Nanobody designs against endoribonuclease L-PSP

Target sequence: MLHALTATTARITSRLHLAFASTPACRFPYTRAMSSLATVHTDKAPAAIGPYSQAVKANGMVYCSGQIPIDAATGELKLGSIADQTELVLSNLREVLKAAGSDMNQVVKTTVLLKDMNDFQAMNEVYGKAFGDHRPARAAYQVARLPKDVSVEIEAIAVVPE

Starting nanobody: QVQLVESGGGSAQPGGSLRLSCAVSGSIYDIQLLGWFRQAPGKQRELVARIDVKIRKINYADSVKGRFTISRDNGWNTVYLQSNSLKPEDSAVYYCNVIVYDDEEYDFDNYWGQGTQVTVSS

Folding the sequences together gives this model.
């Protein structure tokens, strides 16, 4: 039994010179456009220092790296109250989401990492204002240590609207 | 330990040029950002020009686009800011900045030079 699987885009379809039939079921590749995995970068959020991206888009979703309270322009830590740190973290996250073609109201999952769970209520008040009436799925927990010993880090996964 | 030494500051007339240099030395490892910031009296420190080594991108403040050029030598030892068509509003202390990734600590270090004064007469 021979099946030919062709890409569904116009560019992939116009390359149907690749329509060689091929063999048994598990051998036919699922072919998508090569641009289905894309890195996200914006100068309006802290640069990704290390072997990672600010976010990666794949399959209509964006997967954002965790944000810490760093000034996007200078790279300096802005340490203050947990409320101040959370505001800056969420501001940085929103800039990455916007660069990806998404926004806070498209976030499906957050993970909130805290230095101290006693900060949860104050963090949660700022978090609640930032998402308004939107309610992403969430995990929140205390960790042993965050980068630069900050008090909060937040990562997100969101939908990228068409 | 990374050390940054700026040079090339001084006075200029409007429309003049200055070339700022920053020598980077010490335990140089995985530099990911390098560039120039400035701070005028009573103002916040602002980005002027920056090279992102990882993504190979250069960013300029809108106020200097087309007038200032950031560059570096081979080996990443010196970063330059060629500052042309200078205006009185370019007067500021200019700071070299380097951010490095430390993969042994899984952390980053942010280094600043001590600054060099640029004064453009009115």
């Amino acid at each position: 039994m021979l099946h030919a699987l062709t890409a569904t885009t116009a560019r992939i379809t116009s390359r149907l010179h690749l329509a060689f039939a091929s063999t048994p079921a598990c051998r036919f590749p699922y072919t998508r456009a090569m641009s289905s995995l894309a890195t996200v970068h914006t100068d309006k959020a802290p640069a990704a220092i290390g072997p990672y991206s600010q976010a990666v888009k794949a399959n209509g979703m964006v997967y954002c790296s965790g944000q810490i309270p760093i000034d996007a322009a200078t790279g300096e830590l802005k340490l203050g109250s947990i409320a101040d740190q959370t505001e800056l973290v969420l501001s940085n996250l929103r800039e990455v989401l916007k660069a990806a073609g998404s926004d806070m109201n498209q976030v499906v999952k957050t993970t909130v990492l805290l230095k101290d769970m006693n900060d949860f209520q104050a963090m949660n008040e700022v978090y609640g204002k930032a998402f308004g009436d939107h309610r992403p799925a969430r995990a929140a927990y205390q960790v042993a240590r965050l980068p630069k010993d900050v008090s909060v880090e937040i990562e997100a996964i969101a939908v990228v609207p068409e | 330990q990374v050390q940054l030494v700026e040079s090339g500051g001084g006075s200029a007339q409007p429309g003049g040029s200055l070339r700022l240099s920053c020598a980077v030395s010490g335990s140089i490892y995985d530099i990911q950002l390098l560039g120039w910031f400035r701070q005028a009296p009573g103002k916040q420190r602002e980005l002027v020009a920056r090279i992102d080594v990882k993504i190979r991108k250069i960013n300029y403040a809108d106020s200097v686009k087309g007038r200032f050029t950031i560059s570096r030598d081979n080996g990443w030892n010196t970063v330059y800011l060629q500052s042309n068509s200078l205006k009185p509003e370019d007067s500021a202390v200019y700071y070299c900045n380097v951010i490095v990734y430390d993969d042994e600590e899984y952390d980053f270090d942010n280094y600043w030079g001590q600054g060099t004064q640029v004064t453009v007469s009115s």

The site is made of target loops: H41 and D43, the stretch from A47 to Y52, I68 and I70, A73 to E76, and R145, P147 and K148. Numbering is sequential along each chain, with no antibody scheme applied. All structures and outcomes here are computed predictions, with no affinity measurements behind them.

As long as Q32->I/D107->Y is included, the binder is predicted to fall far short of the starting design. Originally, Q32 in CDR1 rests on target I49 and hydrogen bonds to the G50 backbone, while D107 in CDR3 forms a salt bridge with target K148. Neither replacement can reproduce those polar interactions, but the variant has no reliable pose to show which loss matters.

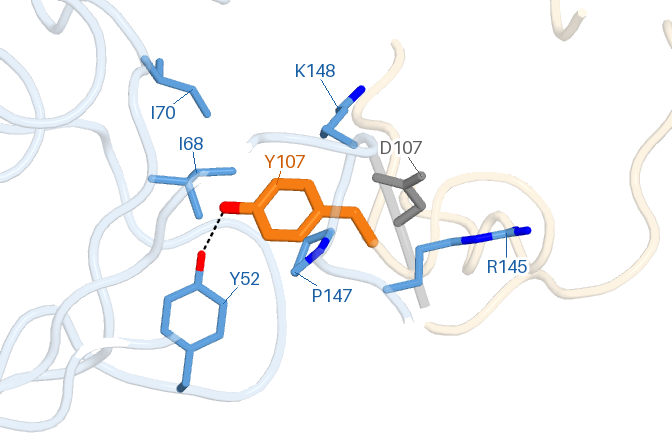
D107->Y near target I68, I70, P147 and K148, with the old side chain gray, the new one orange and target residues blue. The close-ups each come from a single predicted structure, whose polar contacts are dashed; the description keeps to bonds found in a majority of the models.

When N59->L/D109->N is applied, binding should stay about the same. Leucine at CDR2 position 59 lies against target D43 as asparagine does, and CDR3 position 109 only grazes target K148 either way. Neither seems to need its original chemistry. The starting design remains the best so far.

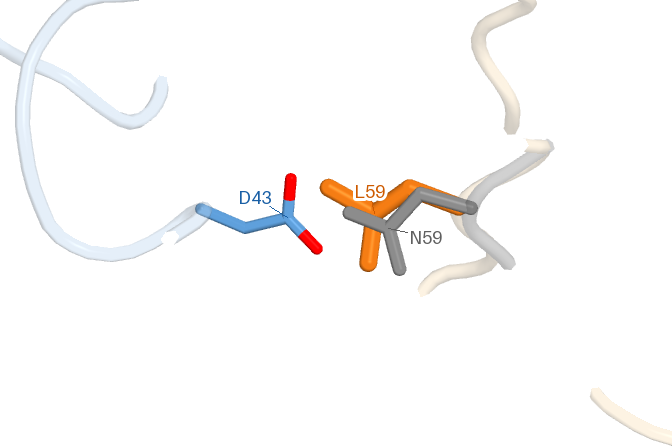
N59->L beside target D43.

Predicted binding with I55->V/D107->L holds about level, and the pair is not kept. The smaller valine in CDR2 still reaches target H41. Leucine at 107 gives up the salt bridge to target K148 and settles against P147, suggesting that nonpolar contact can stand in for the charge pair.

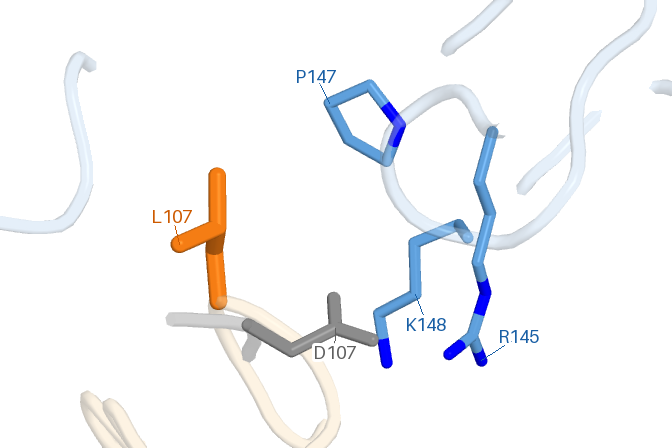
D107->L with target R145, P147 and K148.

Within the binder, R50->E/I99->T/D107->F/N110->R sharply decreases predicted affinity. Beforehand, R50 in CDR2 hydrogen bonds to the target backbone at A73, N110 in CDR3 does so at T74 and G75, and I99 touches target I49. The substitutions reverse a charge, make a hydrophobic contact more polar and add bulk. No dependable pose emerges, and the cause cannot be singled out.

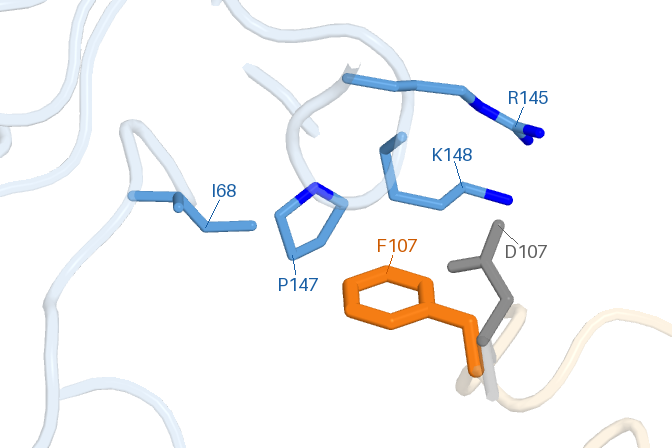
D107->F near target I68, R145, P147 and K148, with the variant laid onto the earlier design's pose.

Judged against the best design so far, L33->E/N97->V/I99->D/N110->F confers much weaker predicted binding. L33 in CDR1 normally covers target A47 and I49, I99 also meets I49, and N97 makes no lasting contact. Carboxylates are costly to bury against such nonpolar residues, and phenylalanine cannot make the side-chain hydrogen bonds of N110. Either could contribute, though the model finds no convincing pose.

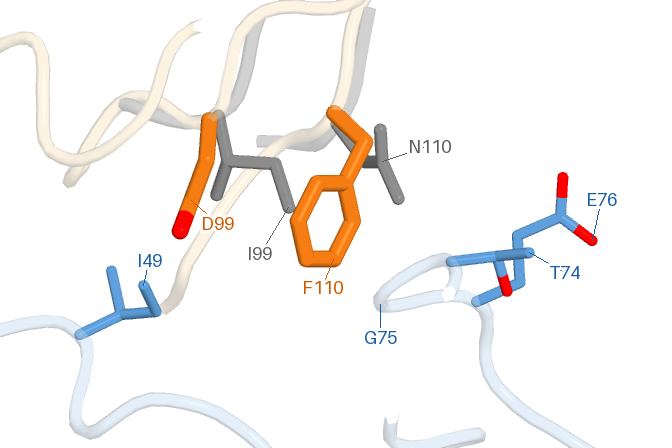
N110->F and I99->D near target I49, T74, G75 and E76, with the variant laid onto the earlier design's pose.

For R50->F/D52->T/K57->Q/N110->R, the predicted outcome is a large loss of affinity. In CDR2, F50 trades the hydrogen bond to target A73 for contact with A47, T52 stays marginal, and Q57 touches target H41 in place of the K57 salt bridge to D43. R110 bonds to target G75 but not T74.

The pose also shifts. Despite new contacts elsewhere, binder Q32 and K54 lose their hydrogen bonds to target G50 and A48 respectively, which may account for some of the loss.

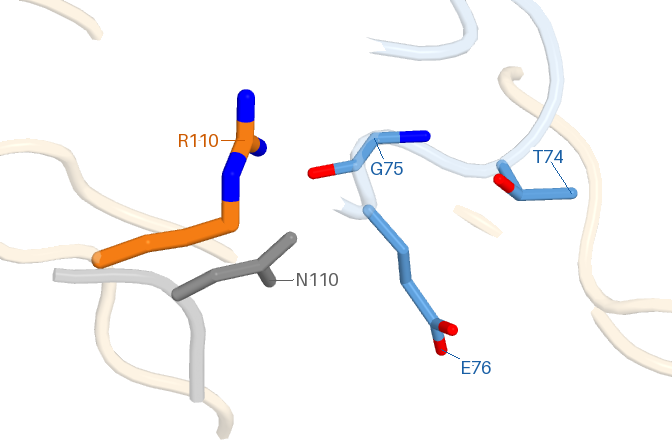
N110->R with target T74, G75 and E76.

With E105->R included, the binder is expected to underperform the best design so far. Neither side chain at this CDR3 position touches the target consistently. Binder N110 loses its hydrogen bond to target G75, but the contacts offer no clear explanation.

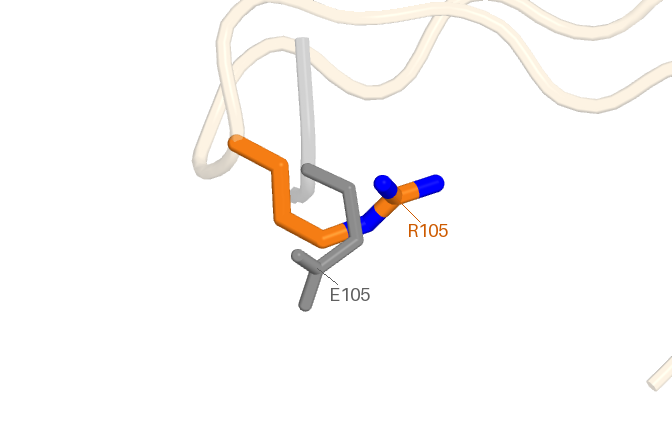
E105->R, with no target residue close enough to draw.

When L33->Y is applied, binding should weaken greatly. Tyrosine keeps contact with target A47 and gains a hydrogen bond to the A48 backbone, but leaves I49. Meanwhile binder K54 loses its hydrogen bonds to target A48 and G50. The larger ring seems to win its new bond at the expense of a neighbor's grip on the same loop.

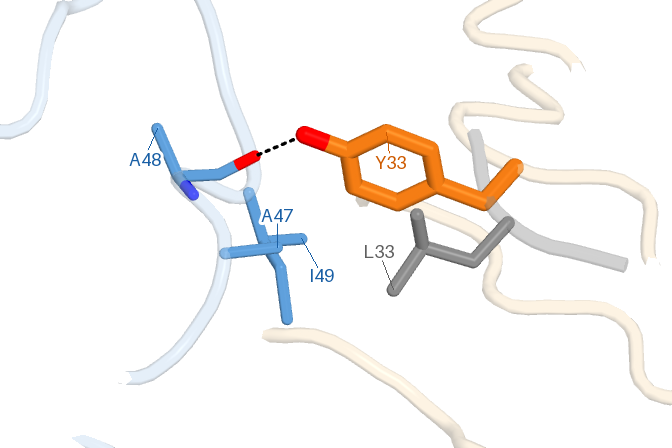
L33->Y with target A47, A48 and I49.

Modelled binding with K54->Q/F108->Y worsens severely, leaving no trustworthy pose. K54 in CDR2 normally hydrogen bonds to the target backbone at A48, G50 and Y52, and the shorter, neutral glutamine is unlikely to match this. F108 in CDR3 sits against target I49, I70 and K148, where an added hydroxyl may lack a partner. The two effects cannot be separated.

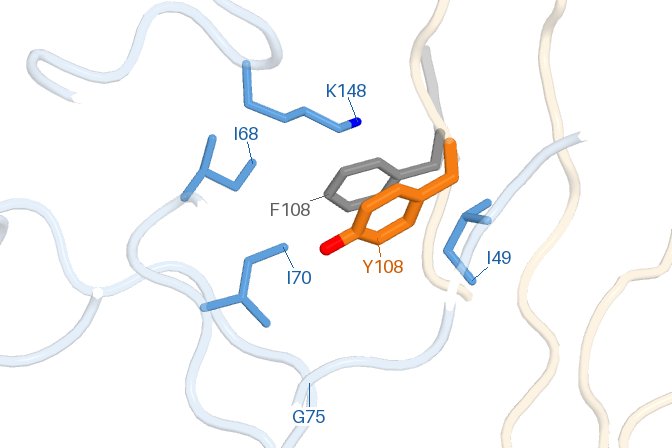
F108->Y with target I49, I68, I70, G75 and K148.

The K57->H change increases the binder's predicted affinity and gives a new best design so far. Lysine offers a salt bridge to target D43, whereas histidine hydrogen bonds to D43 and lies against both it and H41. A compact ring that combines polarity with surface contact apparently suits this patch. The gain comes even though binder N110 again loses its bond to target G75.

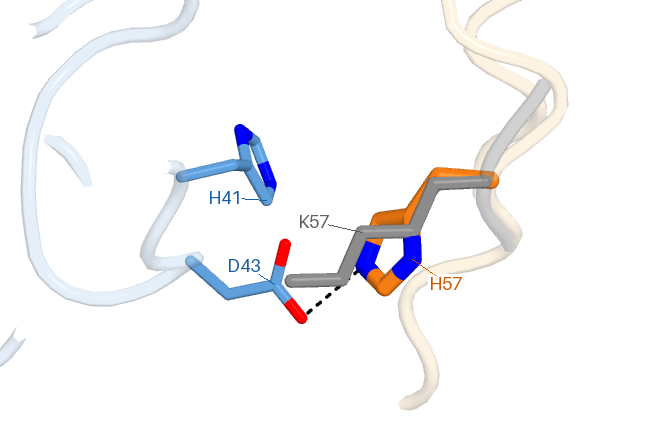
K57->H with target H41 and D43, the old binder laid onto the new pose.

Judged against the H57 design, I99->F confers no real change in predicted binding and is not kept. Phenylalanine retains contact with target I49 and reaches G75, while framework L47 loses a backbone hydrogen bond to target A73. The gain and loss may cancel.

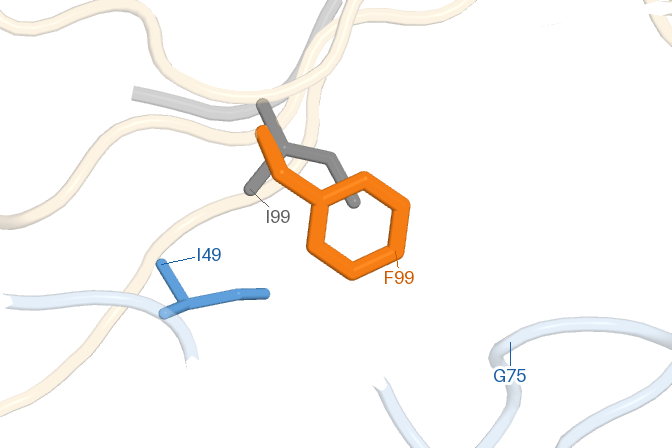
I99->F with target I49 and G75.

For L33->E/R56->K/Y101->W/D107->H, the prediction is a steep loss of affinity, with no credible pose. Binder R56 has no regular contact to lose, but Y101 in CDR3 spans target I49, G50 and P51, and D107 holds target K148. A charge at the nonpolar position 33 is again a suspect, though not an isolated one.

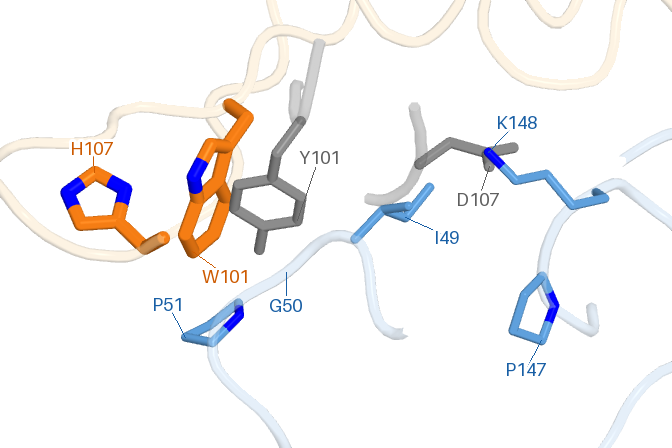
Y101->W and D107->H with target I49, G50, P51, P147 and K148.

As long as Y101->W is included, even alone, the binder is predicted to trail the best design so far. Tryptophan still covers target G50 and P51 but no longer touches I49. The bulkier ring probably fits less well here, giving up a useful hydrophobic contact.

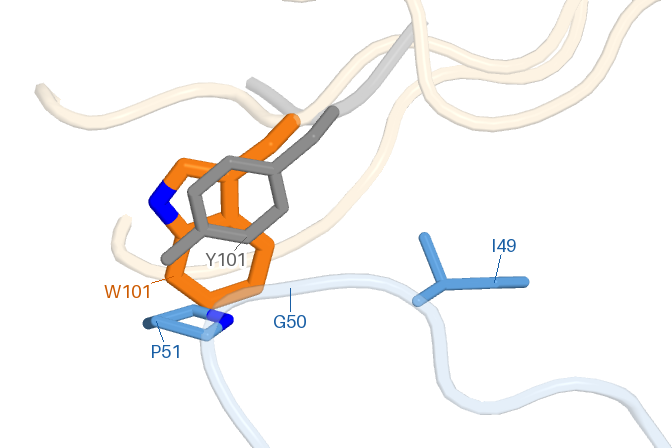
Y101->W with target I49, G50 and P51.

When R50->F/N59->L/D107->E/F108->H is applied, binding should weaken drastically, and the pose becomes uncertain. By now binder R50 only brushes target A47, L59 has been tolerated before, and E107 preserves the charge facing target K148. A smaller, more polar ring at 108 against target I49 is a plausible cause, but the other substitutions cannot be excluded.

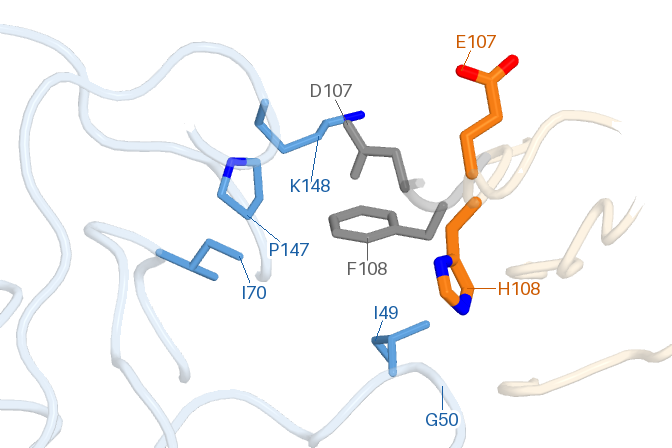
F108->H and D107->E near target I49, I70, P147 and K148, with the variant laid onto the earlier design's pose.

Predicted binding with Y29->T/V53->L improves, and both substitutions join H57 in the best design so far. Neither position, in CDR1 and CDR2 respectively, makes sustained contact with the target before or after. An effect on loop shape is possible, but the contacts do not explain the gain.

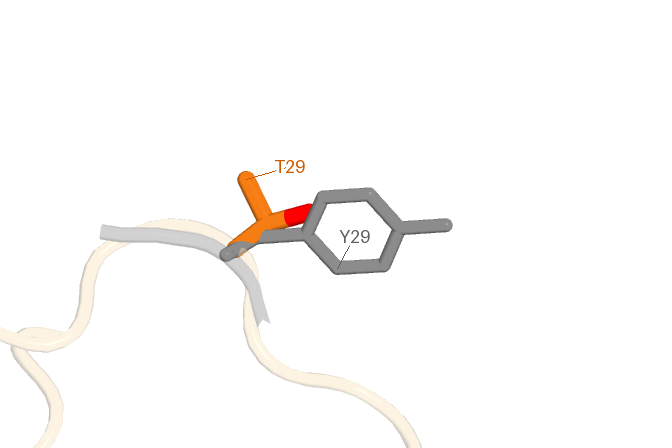
Y29->T, with no target residue near enough to show.

Within CDR3, Y101->T/D103->R/E105->R/F108->W increases predicted affinity and is carried forward. W108 keeps the contacts of phenylalanine with target I49, I70 and K148, including the main-chain hydrogen bond to K148, and extends to I68. T101 releases target G50 and P51 but, unlike W101, stays on I49. Neither arginine steadily engages the target.

Fuller coverage of the isoleucines is a reasonable explanation, though no substitution can take the credit alone. E105->R was unfavorable by itself, so it may simply be outweighed here.

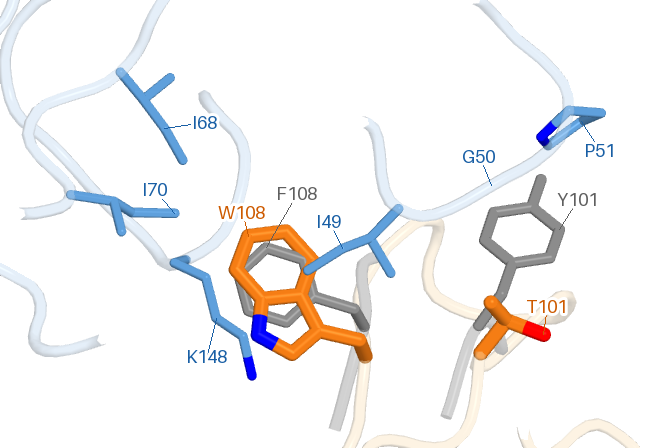
F108->W and Y101->T with target I49, G50, P51, I68, I70 and K148.

This design is the best overall. It carries Y29->T/V53->L/K57->H/Y101->T/D103->R/E105->R/F108->W, has a confidently modelled interface and is predicted to bind far better than the start.

Final nanobody: QVQLVESGGGSAQPGGSLRLSCAVSGSITDIQLLGWFRQAPGKQRELVARIDLKIRHINYADSVKGRFTISRDNGWNTVYLQSNSLKPEDSAVYYCNVIVTDRERYDWDNYWGQGTQVTVSS

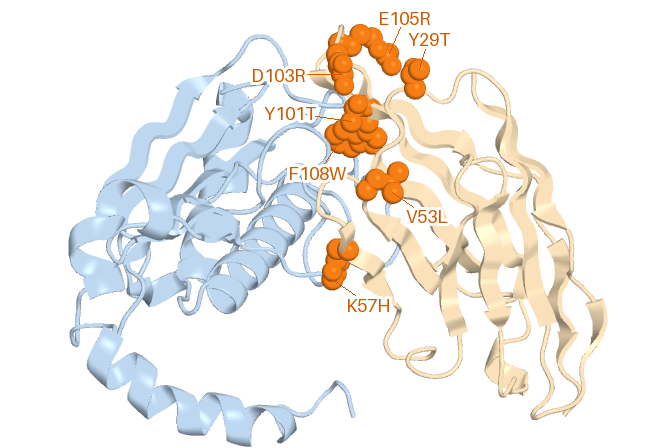
The final complex, with the target pale blue, the binder pale orange and the side chains that differ from the start as orange spheres.

The predictions favor a binder that surrounds target I49 with uncharged side chains: leucine at 33, isoleucine or phenylalanine at 99, tyrosine or (in the final combination) threonine at 101, and a large hydrophobic ring at 108 that also reaches target I68 and I70. They favor keeping Q32 and K54 as hydrogen-bond donors to the target backbone between A48 and Y52, and histidine at 57 against target H41 and D43. Binder positions 55, 59 and 109 appear more forgiving, and the salt bridge from 107 seems dispensable.

The predictions argue against tyrosine at 33 and tryptophan at 101, both of which lose touch with target I49. Less certainly, since these appear only in combinations, they disfavor acids at 33 or 99, polar rings at 108, and replacing binder R50 or N110.